Scientist: The target is the bacterial sporulation initiation inhibitor protein Soj.

Target sequence: MRIIAVLNQKGGVGKTSTAVNLGGALARQDRRVLLLDLDPQAHLTYSLGIMAHELPRTMGAALMRECPLDAVTMEVGPLKVVPASVALAGTEVDLASATDRETRLRDALSRARDYDFAIIDCPPNLGMLTLNAMVAAGELLVPVQPEFLALQSLGKLMETVKAIREGWNPDLALSGILMTRYQRTRKLNREIRRKIKDYFGDALLETTIRDNISLAEAPSFGKDIFTYKPRSHGAADYRNLALELLRRGAP

Starting minibinder sequence: MIVEMKLKDFEKYQKEVEKEVKERYKKGKMSKKSALSVIIFLRLVSLYVQENGTVEFNLDILKKLIKN

All structures and binding effects discussed here are computed predictions, not measurements.

The first mutant is R43->H, in the binder's second helix, where the arginine hydrogen-bonds to the backbone of Soj's E159. What happens?

Colleague: The score is essentially unchanged, so the starting design remains our reference. Histidine loses that bond and only grazes Soj's T160. Elsewhere, the binder's F41 meets Soj's M128, its L47 meets Q9, and its Q50 hydrogen-bonds to K156, which may compensate.

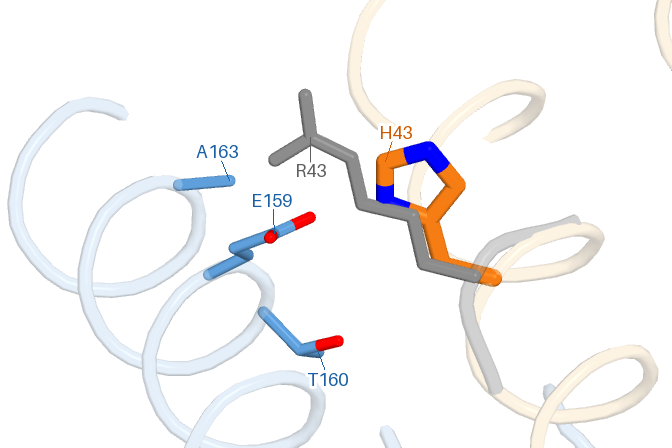
R43->H, with the old side chain gray, the new one orange, and Soj's E159, T160 and A163 blue. These views use one predicted model apiece and draw its polar contacts as dashes; a bond that most other predictions lack is treated as absent in the text.

Scientist: What about R43->Y, replacing the same hydrogen-bonding arginine with a larger ring?

Colleague: That mutant is inferior by the score. Tyrosine lies against Soj's E159 and T160 without the backbone bond, while the binder's E11 gains a salt bridge to Soj's K156. A bulky, rigid ring may fit this stretch of target helix poorly.

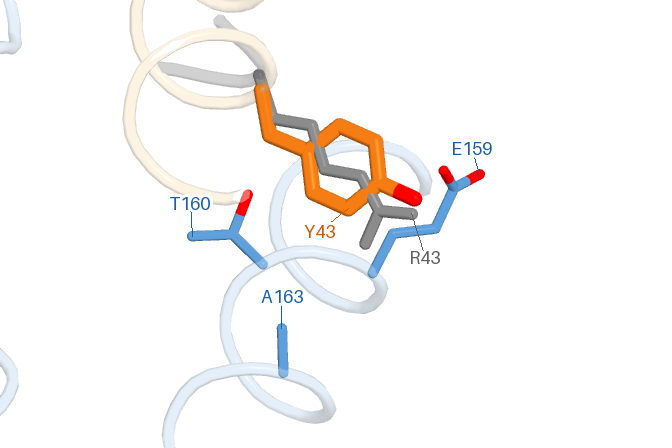
R43->Y beside Soj's E159, T160 and A163.

Scientist: One helical turn earlier, the binder's I40 touches Soj's L131, A163, I164 and W168. How does I40->V fare?

Colleague: It gives a predicted gain and becomes the reference. Valine keeps I164 and W168 but gives up L131 and A163, so the contacts alone don't explain the gain. Possibly the smaller branched side chain lets the helix settle more comfortably against this hydrophobic patch.

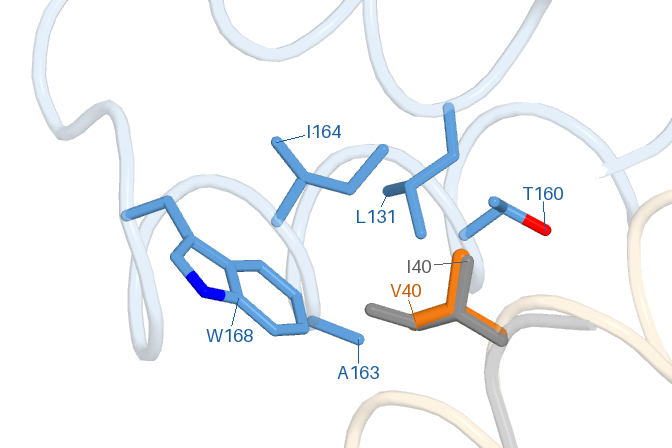
I40->V among Soj's L131, A163, I164 and W168.

Scientist: The binder's L36, on the same helix, also rests against Soj's W168. What does L36->F do?

Colleague: The result is a predicted loss. Phenylalanine retains W168 and reaches Soj's G167 too, but touching more of the target need not mean fitting it better. Leucine's shape may simply be easier to accommodate beside the tryptophan.

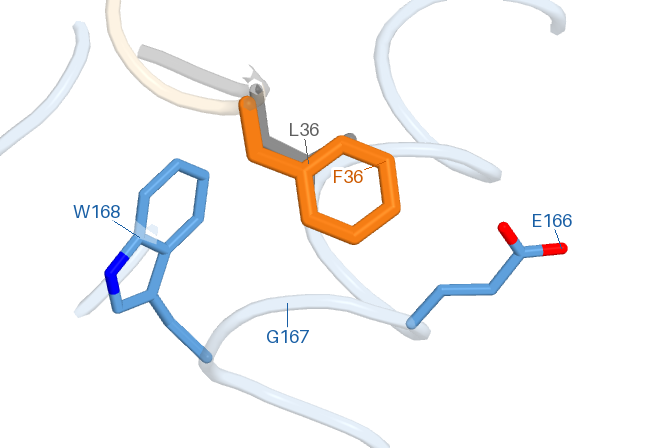
L36->F near Soj's E166, G167 and W168.

Scientist: In the binder's third helix, K64 touches Soj's V93 and A96 and hydrogen-bonds to the V93 backbone. And K64->M?

Colleague: By the score, it is inferior to the reference. Methionine keeps only A96, and contacts shift elsewhere, with the binder's L44 and L47 both leaving Soj's L126. Methionine resembles lysine's long stem but lacks its charged, hydrogen-bond-donating tip, which probably matters here.

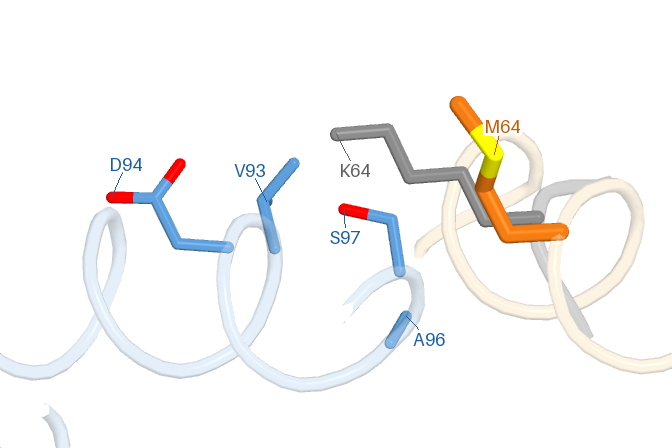
K64->M alongside Soj's V93, D94, A96 and S97.

Scientist: Nearby, the binder's I61 sits against Soj's E92 and V93. What comes of I61->M?

Colleague: A large predicted loss. Methionine keeps both neighbors and adds Soj's M128, so lost contacts are not the explanation. Perhaps compact, branched isoleucine holds the third helix in place in a way that a longer, flexible chain cannot.

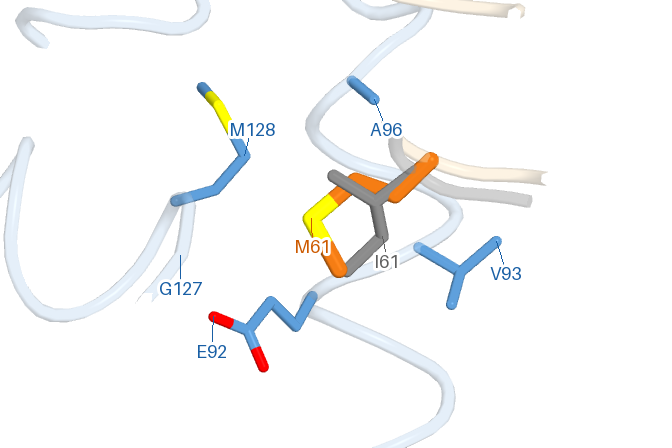
I61->M with Soj's E92, V93, A96 and M128.

Scientist: Back at the binder leucine beside Soj's W168, suppose we introduce a charge with L36->K.

Colleague: This mutant scores as inferior, so leucine stays. Lysine forms a salt bridge with Soj's E166 and touches G167 and W168. The bridge may not repay the cost of drawing charged groups partly out of water. Taken with phenylalanine, this suggests a preference for a medium-sized aliphatic residue.

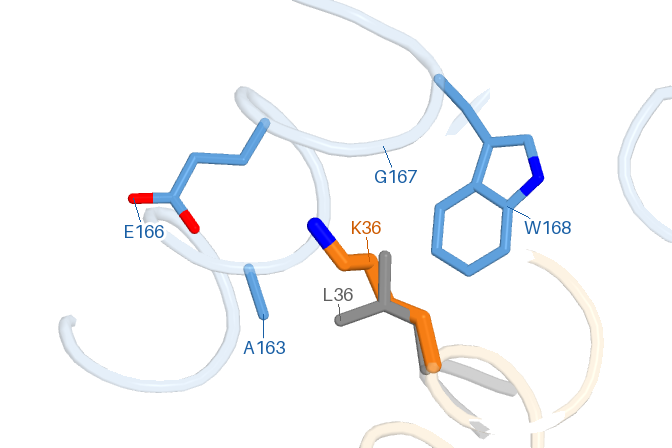
L36->K near Soj's E166, G167 and W168.

Scientist: S34, in the binder's second helix, only brushes Soj's R101. What is the effect of S34->L?

Colleague: It is far inferior by the score. Leucine also just brushes R101. The binder's Y48 loses Soj's K10, while its F41, L47 and Q50 pick up contacts. None of this clearly explains so large a loss, though replacing a small polar residue with a largely unpartnered hydrophobic one could be costly.

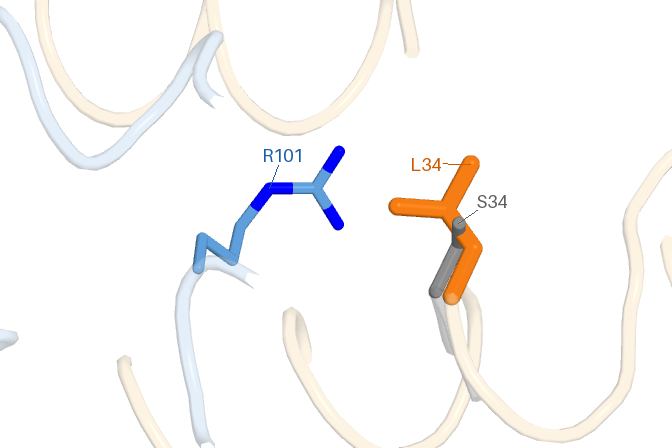
S34->L beside Soj's R101.

Scientist: The reference still has R43, bonded to the backbone of Soj's E159. How about R43->M?

Colleague: That one is superior by the score, and M43 joins V40 in the reference. Methionine lies along Soj's E159 and T160. Tyrosine touches the same residues yet gives a predicted loss, so the likely advantage is a slender, uncharged chain that can bend to follow the surface.

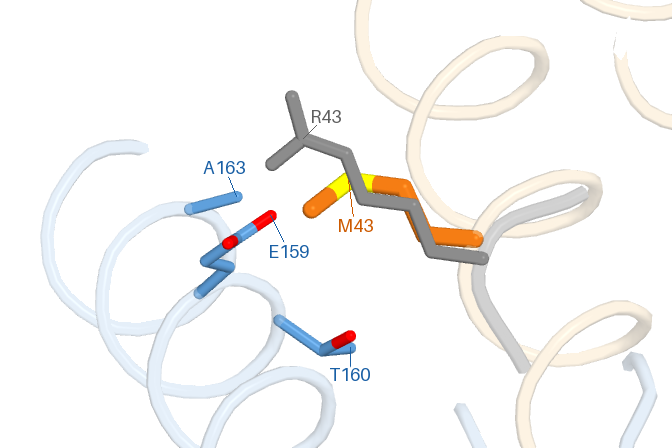
R43->M with Soj's E159, T160 and A163.

Scientist: In the loop after the binder's second helix, Y48 leans on Soj's P124. What happens with Y48->S?

Colleague: There is a predicted gain, and S48 is carried forward. Serine trades the P124 contact for a hydrogen bond to the backbone of Soj's L126. Loops often leave backbone groups free to pair, and a hydroxyl on a short side chain seems well placed to reach this one.

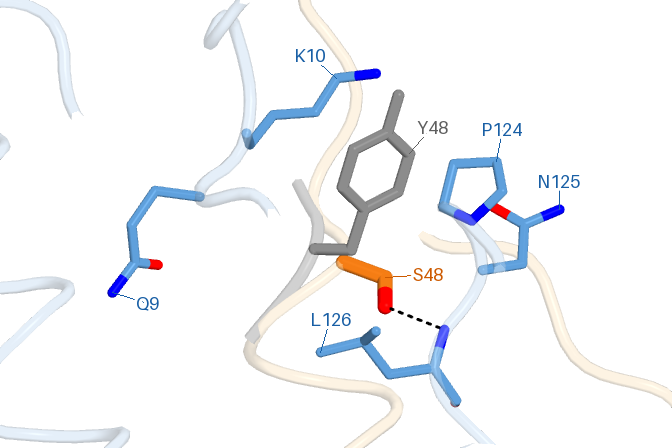
Y48->S near Soj's K10, P124, N125 and L126.

Scientist: The binder's K33, in the second helix, makes only glancing contact with Soj's E102 and W168. And K33->L?

Colleague: It comes out about level, and the reference keeps lysine. Leucine settles against Soj's G167 and W168, but the binder's M43 loses Soj's E159. The two effects may roughly cancel.

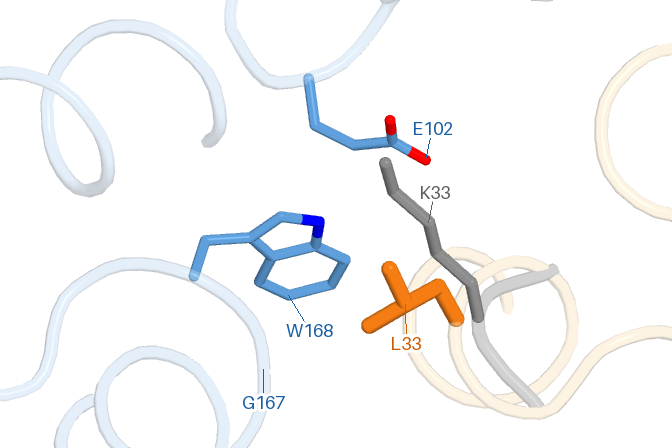
K33->L with Soj's E102, G167 and W168.

Scientist: Further along that helix, F41 covers Soj's G127. What does F41->R bring?

Colleague: The predicted loss is large. Arginine still touches G127 and adds a hydrogen bond to the backbone of Soj's L126. Among other shifts, the binder's K32 gains a salt bridge to Soj's E166, while its M43 and N68 lose contacts. Glycine has no side chain, leaving a flat spot that probably suits a nonpolar ring better than a charged group.

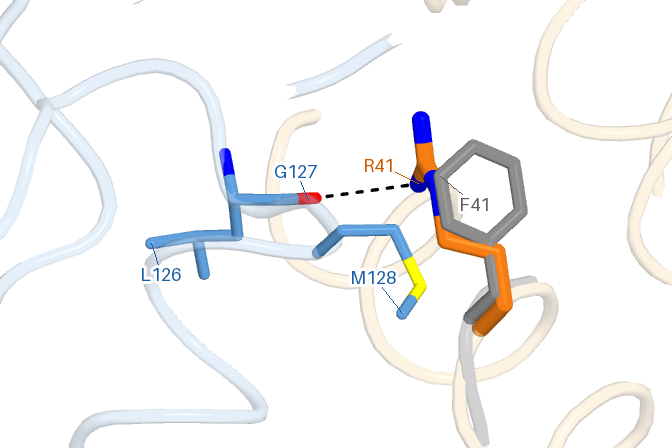
F41->R beside Soj's L126, G127 and M128.

Scientist: At the end of the same helix, L47 touches Soj's L126, K156 and L157. How does L47->Y compare?

Colleague: The score rates it inferior. Tyrosine keeps L126 and L157, leaves K156, and reaches Soj's L7, N8, Q9 and S153, with a backbone hydrogen bond to Q9. The binder's V49 also loses Soj's K10. The larger, more polar side chain may crowd a space that leucine already fills adequately.

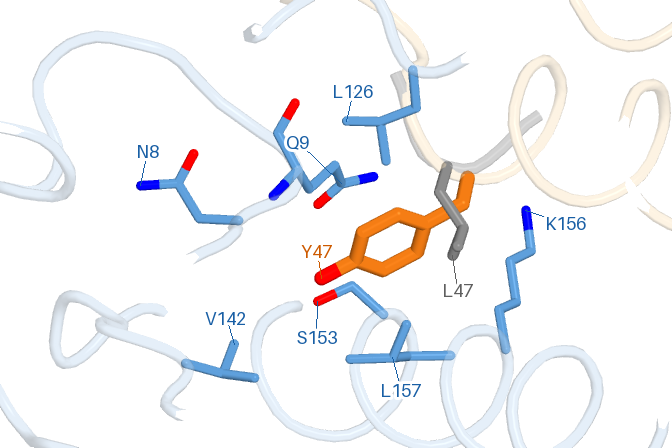
L47->Y among Soj's N8, Q9, L126, S153, K156 and L157.

Scientist: On the binder's third helix, L65 contacts Soj's A96, R101 and M128, and its backbone hydrogen-bonds to R101. What about L65->Y?

Colleague: This mutation brings a predicted loss. Tyrosine preserves the bond and the R101 and M128 contacts, but both it and the binder's I61 lose Soj's A96. The ring may be nudging the helix out of position.

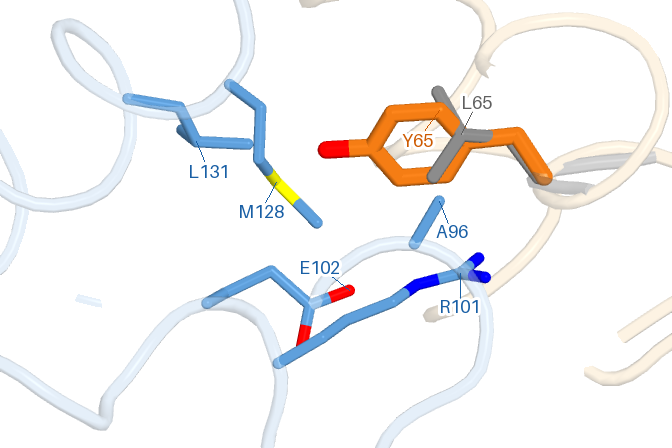
L65->Y near Soj's A96, R101 and M128.

Scientist: The binder's M43 now rests on Soj's E159 and T160. What if we shorten it with M43->V?

Colleague: Valine is inferior by the score, so methionine stays. It touches Soj's K156 instead, and among several shifts, the binder's V40 loses Soj's W168 and its L47 loses L126. Valine probably lacks methionine's reach, so a residue that suits position 40 need not suit the next turn.

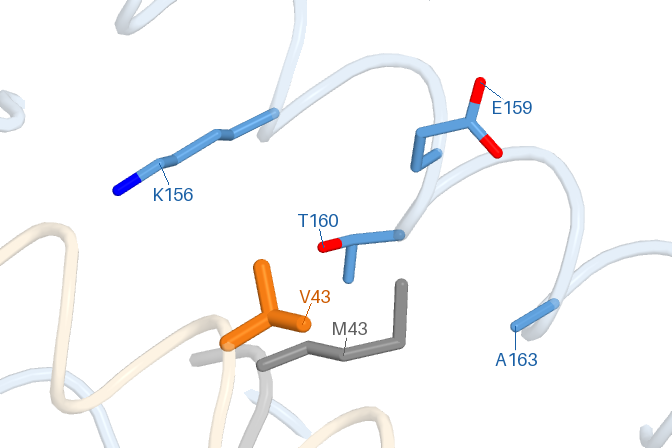
M43->V with Soj's K156, E159, T160 and A163.

Scientist: And L65->F, placing a ring without a hydroxyl where the binder's leucine meets Soj's A96, R101 and M128?

Colleague: It registers a predicted loss. Phenylalanine keeps those neighbors but loses the backbone hydrogen bond to R101. Since the two aromatic mutants give up different contacts, their shared bulk is a likelier cause than tyrosine's hydroxyl.

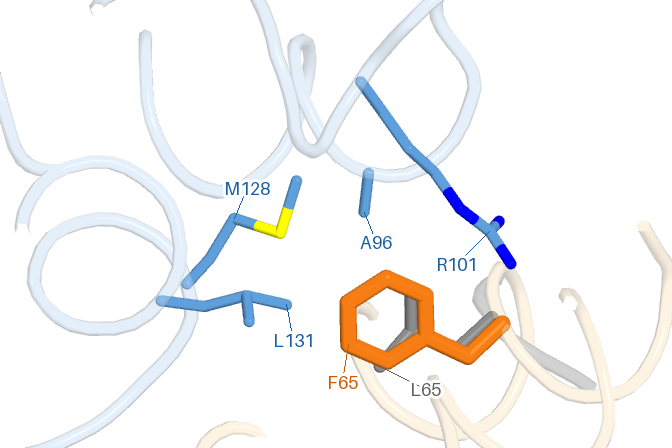
L65->F beside Soj's A96, R101, M128 and L131.

Scientist: Which design comes out best overall?

Colleague: The reference carrying I40->V, R43->M and Y48->S. It is far superior to the starting design by the score, and its interface is predicted with confidence.

Final sequence: MIVEMKLKDFEKYQKEVEKEVKERYKKGKMSKKSALSVIVFLMLVSLSVQENGTVEFNLDILKKLIKN

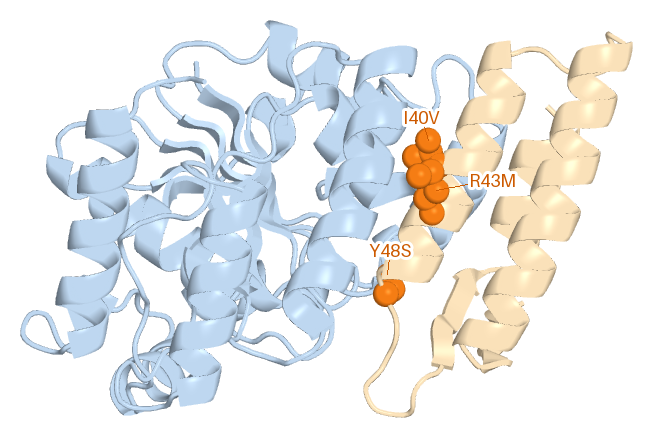
The whole final complex, with Soj pale blue, the binder pale orange, and the side chains that differ from the start as orange spheres.

Scientist: So what does Soj want from a binder?

Colleague: The predictions favor a mostly hydrophobic face on the second helix, with closely matched side-chain sizes. That means modest aliphatic residues at binder positions 36 and 40 against Soj's W168, phenylalanine at 41 over Soj's G127, and flexible methionine at 43 along Soj's E159 and T160. Leucines at 44 and 47 meet Soj's L126, though 44 is untested. On the third helix, the binder's branched I61 and L65 are favored against the target surface around V93, A96 and M128.

Among polar residues, the predictions favor a small hydrogen-bonding side chain at binder position 48 for Soj's L126 backbone, and lysine at 64, which forms a salt bridge with Soj's D94 in the final model. The binder's S37 and E11 also pair with Soj's E102 and K156 respectively, though no mutant tests them.

They disfavor aromatic rings at binder positions 36, 47 and 65, tyrosine or valine at 43, lysine at 36 and methionine at 64. The steepest predicted losses come from leucine at 34, arginine at 41 and methionine at 61. Throughout, fit appears to matter more for predicted binding than extra contacts do.